# Side-chain changes in a minibinder against a Burkholderiales transcriptional regulator

The site on this transcriptional regulator from Burkholderiales posed a mixed chemical problem: its helices and flanking loops offered hydrophobic side chains interspersed with arginines. An 83-residue minibinder had to cover the nonpolar surface while accommodating the neighboring charges. All structures and changes in binding described here were computed from modelled interfaces, and none was measured.

Target sequence: MLLASTQVSLQKTDKTFESAARLFRVLSSPMRLKILHCLCNGEENVGQLIGVIQTSQPNMSQHLNALFQAGILGKRRVGTQILYHVMDVRIVAISEVICRRPQPLP

Starting binder: SEEEEKIFRAFYILFYYLIKKYARENDDNDDDGDEDDEDNALFGISDADAARLLKMLARYAEEAPDDSELAKAVKALLDIFLS

The predicted pose of the binder on its target:
């Protein structure tokens, strides 16, 4: 009993805690959370994201790059477009729930 | 279901608590007046309350069925904390 429940405890390295902190810092931006909400339904290009989230193209590109550099988003070229998608499986799972229920009842 | 709704609320509250906690520890000063976002008023829970919610979510993840969207999200959040 004790053996099974304690194995996942504090055997993680400091690098694991740094990764978690870095991830939450990137996710702490309201703009980046809006972008993730839009991407939970599939891939989108910059123009599609700007059509939903009112911000300038340079500002959108800056946030997309931040998410890409953090490993949260991937991108691929389709013709002349670059499509962004949520790449981290854990973020995909979290985004699915957030997108379906944007806020709970009071 | 009623139980899933309760778990979703705990997940949502805990998720925003964690985002606020880690953003606050970044390099921000401590002027509370600047953070008058509407979301701050909704998710001002204590660390003890957050730990309680984490336990609830962990129990749910152990018992949850295989392919629930909510179970996957809960497991992902727990994985971030434990990994």
């Amino acid at each position: 009993m004790l053996l099974a429940s304690t194995q996942v405890s504090l055997q993680k390295t400091d690098k694991t805690f740094e990764s978690a902190a870095r991830l939450f810092r990137v996710l702490s931006s309201p703009m980046r959370l809006k972008i993730l909400h839009c991407l939970c339904n599939g891939e989108e290009n910059v123009g599609q994201l700007i059509g939903v989230i009112q911000t300038s193209q340079p500002n959108m590109s800056q946030h997309l790059n931040a998410l890409f550099q953090a490993g949260i988003l991937g991108k691929r070229r389709v013709g002349t477009q670059i499509l962004y998608h949520v790449m981290d499986v854990r973020i995909v799972a979290i985004s699915e729930v957030i997108c379906r229920r944007p806020q709970p009842l009071p | 279901s009623e139980e899933e709704e309760k778990i979703f609320r705990a997940f949502y509250i805990l998720f925003y608590y964690l985002i606020k906690k880690y953003a606050r520890e970044n390099d921000d000063n401590d002027d509370d007046g600047d953070e008058d976002d509407e979301d701050n008023a909704l998710f001002g829970i204590s660390d003890a309350d957050a730990a309680r919610l984490l336990k609830m979510l962990a129990r749910y993840a152990e018992e949850a069925p295989d392919d629930s969207e909510l179970a996957k999200a809960v497991k992902a959040l727990l994985d971030i904390f434990l990994s």

Each design was made from the running best and compared with it. Mutations refer to the binder.

## 1. I19T + Y22W + L82D

I19T + Y22W + L82D left the prediction essentially unchanged and was not kept. In a shifted pose, binder position 19 retained target F24 but exchanged L27 and L33 for S28, while position 22 retained target A21 and traded F24 for F17. Binder D82 lost a marginal contact with target K12. Binder F15 picked up target L27, perhaps compensating for the smaller, more polar threonine.

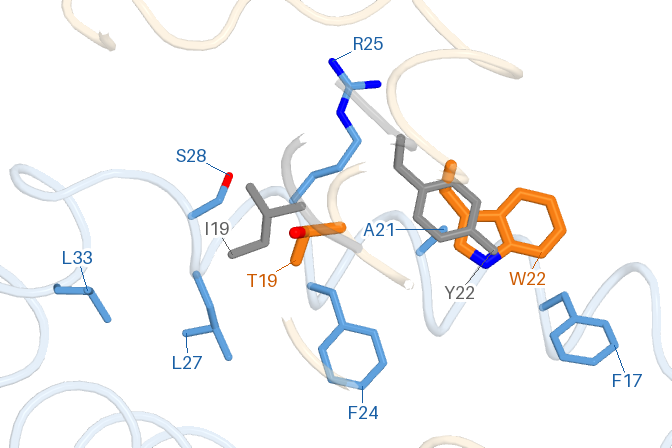
Y22W and I19T near target F17, A21, F24 and L27, with old side chains gray, new ones orange and target residues blue. These views use one predicted model apiece and draw its polar contacts as dashes; some don't hold up in repeat predictions, and the text doesn't count them.

## 2. F11Y + F15A

The calculation disfavored F11Y + F15A. Both phenylalanines had rested on target I94 and I98, with binder F11 also reaching V97, and the variant could not be placed reliably. Adding a hydroxyl and removing a ring probably both suited this aliphatic patch poorly.

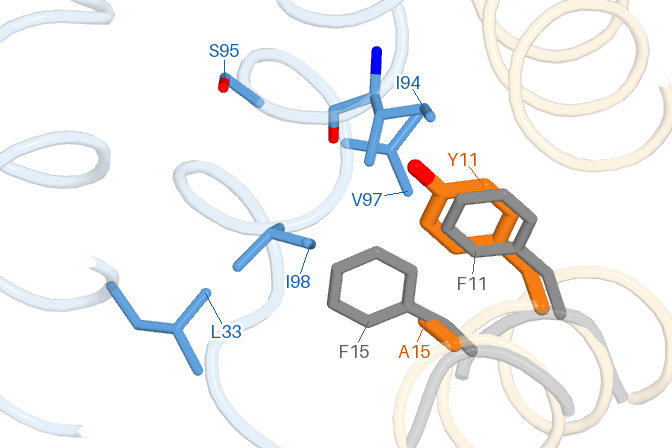
F11Y and F15A laid onto the earlier pose, beside target I94, V97 and I98.

## 3. Y22W + A23Q + A76Y

Y22W + A23Q + A76Y was disfavored, and its binding mode was uncertain. Tryptophan at 22 had been tolerated in design 1, and binder A23 had only grazed target S28. Suspicion therefore fell on binder position 76, where tyrosine may not have fitted alanine's space against target R90 and I94.

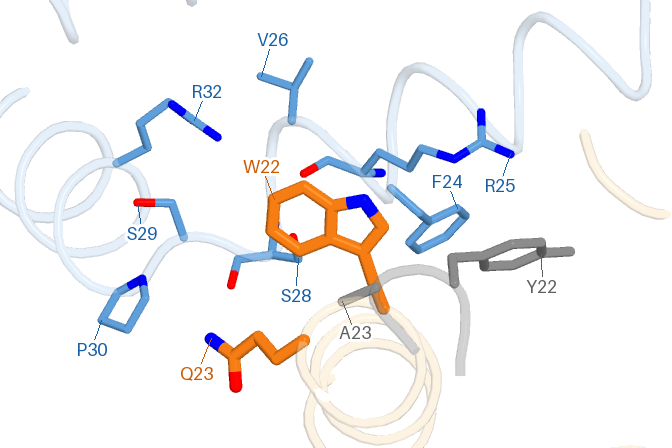
Y22W and A23Q laid onto the earlier pose, near target F24, R25 and S28.

## 4. E69D + A76K + L82A

E69D + A76K + L82A also fared worse in the calculation, yielding no dependable complex. Lysine at 76 would have brought bulk and positive charge beside target R90. Shortening binder E69 may also have disturbed its salt bridge to target R100, whereas L82 had little contact to lose.

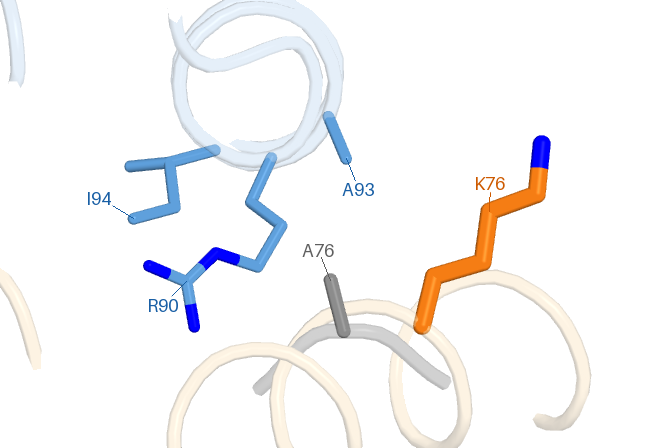
A76K beside target R90, A93 and I94.

## 5. F8M + F11V + Y16R

The model disfavored F8M + F11V + Y16R and settled on no clear arrangement. Binder F8 had covered target V97, R101 and P104, while Y16 had no persistent contact. Valine at 11 was plausibly too short to span target I94, V97 and I98, although its effect was not isolated.

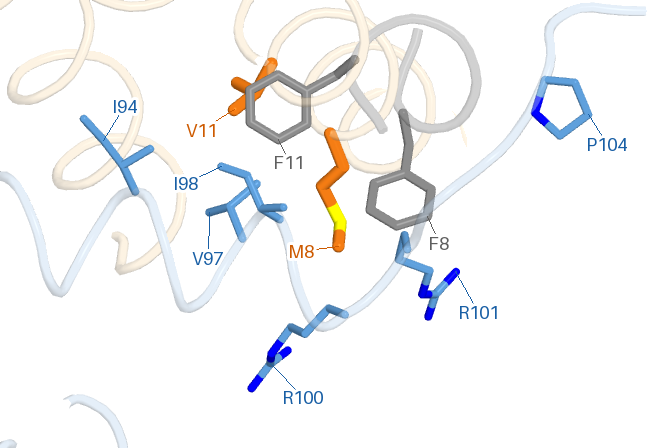
F8M and F11V near target I94, V97, I98 and R101.

## 6. L18F + D31F + A51E

L18F + D31F + A51E was favored by the calculation and became the running best. The pose shifted, and binder position 18 moved from target F24 to L10, a suitable nonpolar partner for a ring. Binder E51 brushed target S9, while F31 stayed out of the interface.

Elsewhere, binder F8 gained target R100 and binder F15 gained target L27. Binder E5 lost its salt bridge to target R101, and binder Y12 left target Q103 and P104. So broad a rearrangement could not be credited to one mutation.

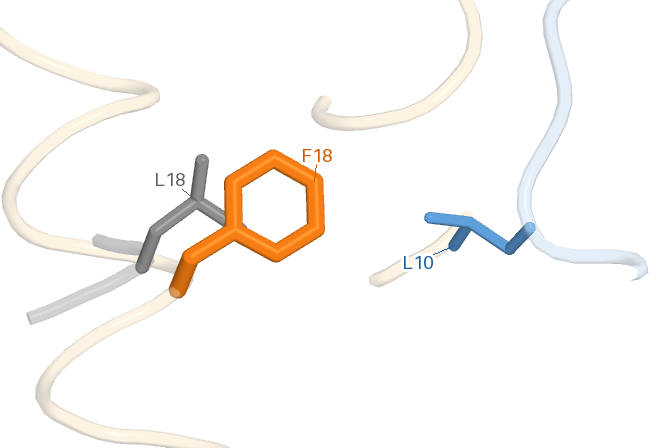
L18F beside target L10, with the old binder laid onto the new pose.

## 7. Y22I + E62Q

Y22I + E62Q was disfavored, leaving the pose unresolved. Binder Y22 had lain against target F17, whereas E62 had no stable partner. Since tryptophan had been tolerated at 22, the loss suggested a preference for an aromatic face over a branched aliphatic group.

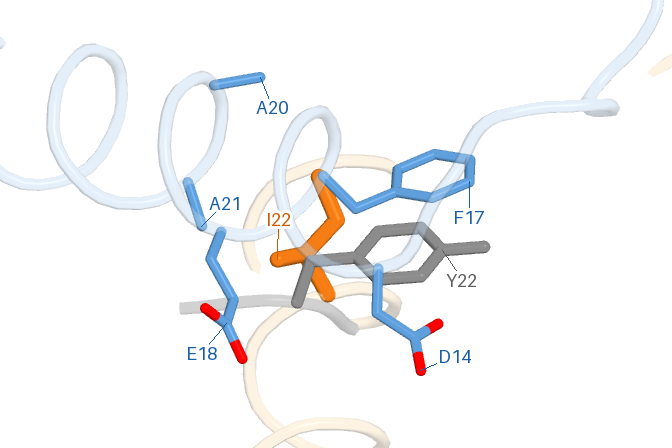
Y22I near target D14, F17, E18 and A21.

## 8. F11W + A58N

The calculation strongly disfavored F11W + A58N, with no trustworthy placement. Binder A58 had only skimmed target V8, but F11 had sat against target I94, V97 and I98. Alongside the tyrosine and valine variants, this suggested a site closely matched to phenylalanine in size and polarity.

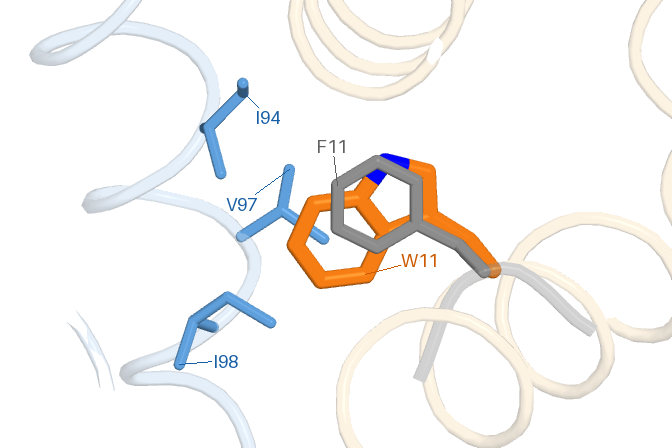
F11W laid onto the earlier pose, against target I94, V97 and I98.

## 9. F8W + D47M

F8W + D47M was likewise heavily disfavored, and its geometry remained in doubt. Binder F8 had contacted target V97 and R100, where the larger indole may have been hard to accommodate. Binder D47 had been at the fringe of target L10, so methionine there could also have contributed.

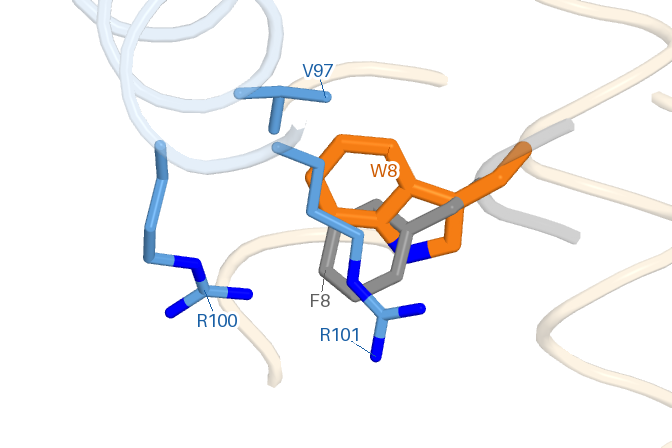
F8W near target V97, R100 and R101.

## 10. F8R + E35H + K75R

The calculation was indifferent to F8R + E35H + K75R, and the running best stood. Binder R8 gave up the ring's packing and approached the like charge of target R100; positions 35 and 75 remained off the interface. New contacts from binder Y12 to target R101 and binder F18 to target F24 may have offset the cost.

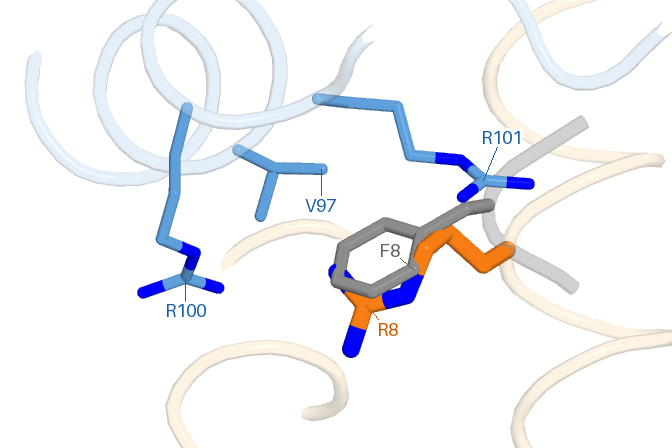
F8R near target V97, R100 and R101.

## 11. F18M + E25Q + D28E

F18M + E25Q + D28E was disfavored and gave no convincing pose. It removed the ring lying on target L10 and the charge with which binder E25 had paired with target R22. Either loss could have mattered; binder D28 had been only loosely near target R25 and R32.

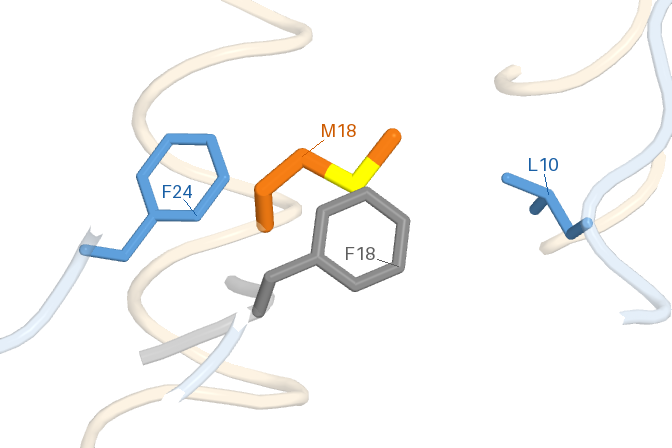
F18M near target L10 and F24.

## 12. A76G + D79N

A76G + D79N was sharply disfavored, and no reliable interface emerged. Glycine removed the methyl group facing target R90 and I94 and may have loosened the binder's fourth helix. Asparagine could not preserve the salt bridge from binder D79 to target R90, so both mutations plausibly undermined the same region.

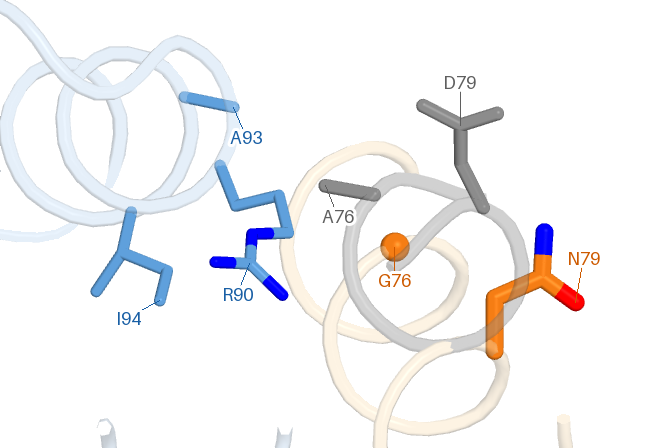
A76G and D79N beside target R90, A93 and I94.

## 13. E35H + E69P + L82F

The calculation strongly favored E35H + E69P + L82F, which became the running best. Binder L82 had contacted target V8 and hydrogen-bonded through backbone to K12; F82 instead nestled against V8, K12 and F17. Binder P69 removed a negative charge near target E96 and lightly met V97, and binder A23 gained target R22.

Binder H35 made no lasting contact and had appeared in the neutral design 10. Broader aromatic packing and relief of repulsion were thus the likelier explanations.

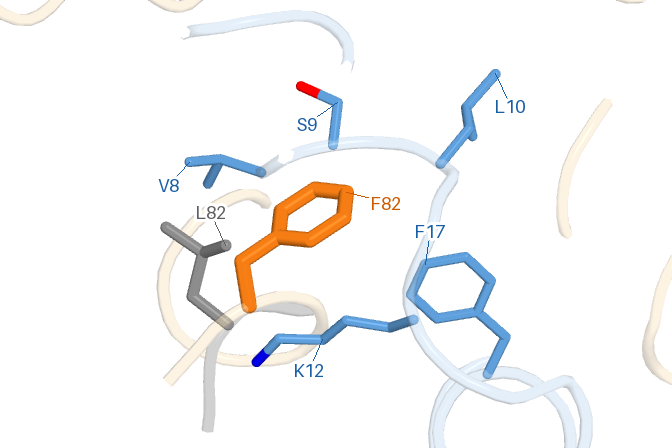
L82F among target V8, S9, L10, K12 and F17.

## 14. F43G + F81L

F43G + F81L was favored and replaced the running best. Binder position 43 lay off the interface before and after. The smaller L81 kept target F17 and F24 but released A20, possibly making room for binder F18, which gained F17 and F24. Binder Y12 also gained target R101, while binder A23 and E25 both lost target R22.

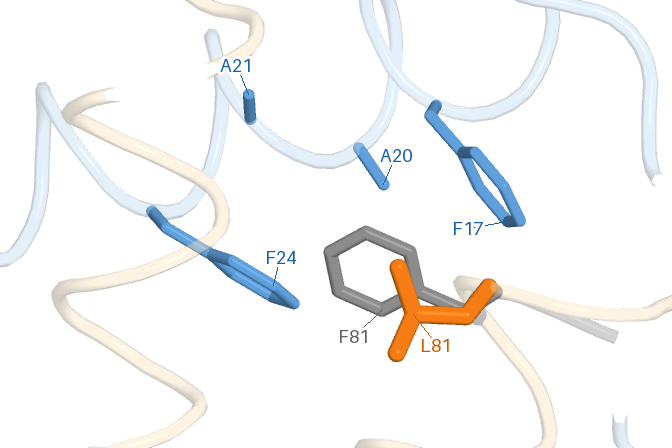
F81L near target F17, A20, A21 and F24.

## 15. F18Y + E25D + L81Y

F18Y + E25D + L81Y was strongly disfavored by the calculation. In a shifted pose, binder Y18 kept only target F24, losing L10 and F17. Binder Y81 exchanged target F17 and F24 for a backbone hydrogen bond to K12, and D25 lost a faint contact with target R25.

Binder E5 and R9 also lost hydrogen bonds to the target Q103 backbone, with only scattered packing gained elsewhere. The added hydroxyls were probably ill suited to this nonpolar cluster.

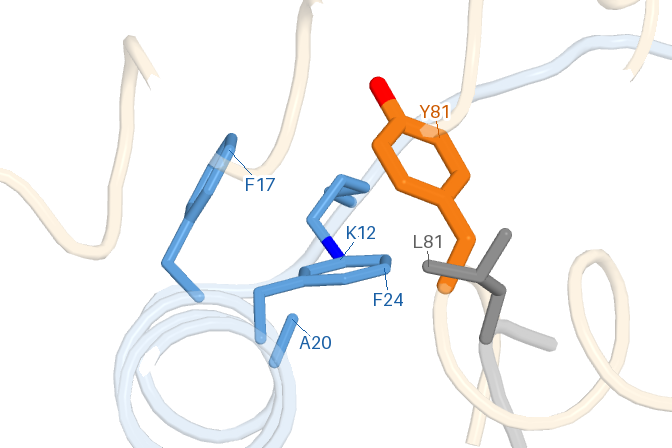
L81Y near target K12, F17, A20 and F24.

## 16. F8R + D28E

F8R + D28E was neither favored nor disfavored and was not retained. Arginine surrendered the ring's contacts with target V97, R100, R101 and P102 and again lay near the charge of R100. Binder position 28 had no steady partner, and other contacts were both gained and lost. The contacts did not explain this tolerance.

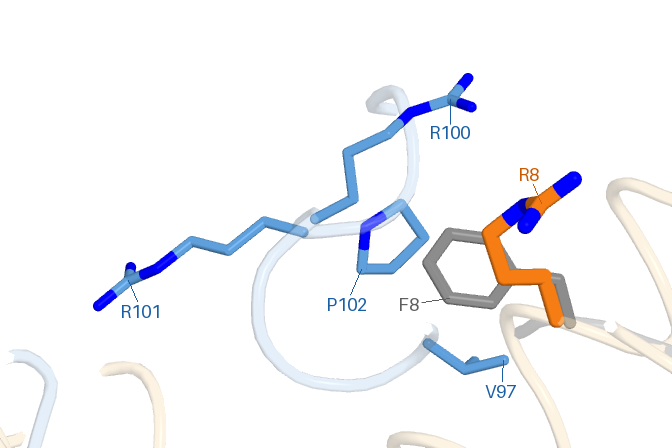
F8R near target V97, R100, R101 and P102.

## 17. A50T + A73F + A76G

The calculation came out heavily against A50T + A73F + A76G and could not position the binder with confidence. Binder A50 had been peripheral to target L10. Phenylalanine at 73 may have crowded target V97, while glycine at 76 again removed the methyl against target R90 and I94.

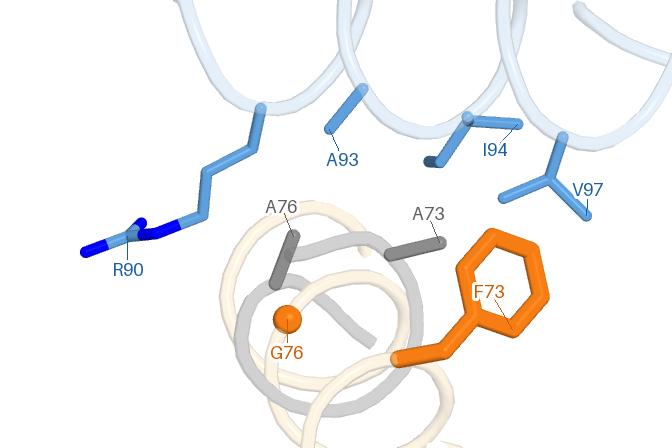
A73F and A76G beside target R90, A93, I94 and V97.

## What the predictions favored

Design 14 was the overall best, with a confidently modelled interface, and was strongly favored over the start. It carried L18F + D31F + E35H + F43G + A51E + E69P + F81L + L82F.

Final binder: SEEEEKIFRAFYILFYYFIKKYARENDDNDFDGDHDDEDNALGGISDADAERLLKMLARYAEEAPDDSPLAKAVKALLDILFS

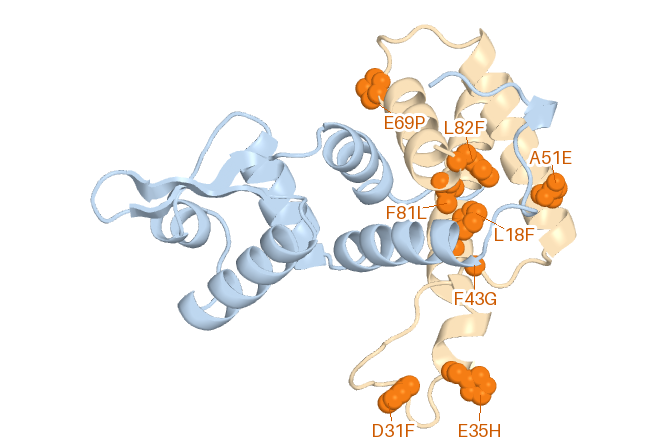
The final complex, with the target pale blue, the binder pale orange and side chains differing from the start as orange spheres.

The predictions favored covering two hydrophobic regions. Target I94, V97 and I98 took binder phenylalanines at 11 and 15, with alanines at 73 and 76 alongside and binder D79 pairing with target R90. Target V8, L10, F17 and F24 took binder phenylalanines at 18 and 82, leucine at 81 and an aromatic residue at 22. At the edges, binder E51 hydrogen-bonded to target S9 and L10, and proline at 69 avoided the charge of target E96. Binder position 8 accepted phenylalanine or arginine.

Designs were disfavored when they resized binder positions 11, 15, 73 or 76, put tyrosine at 11, 18 or 81, introduced tryptophan at 8, or neutralized D79. Because mutations always came in combination, these individual preferences remained inferences.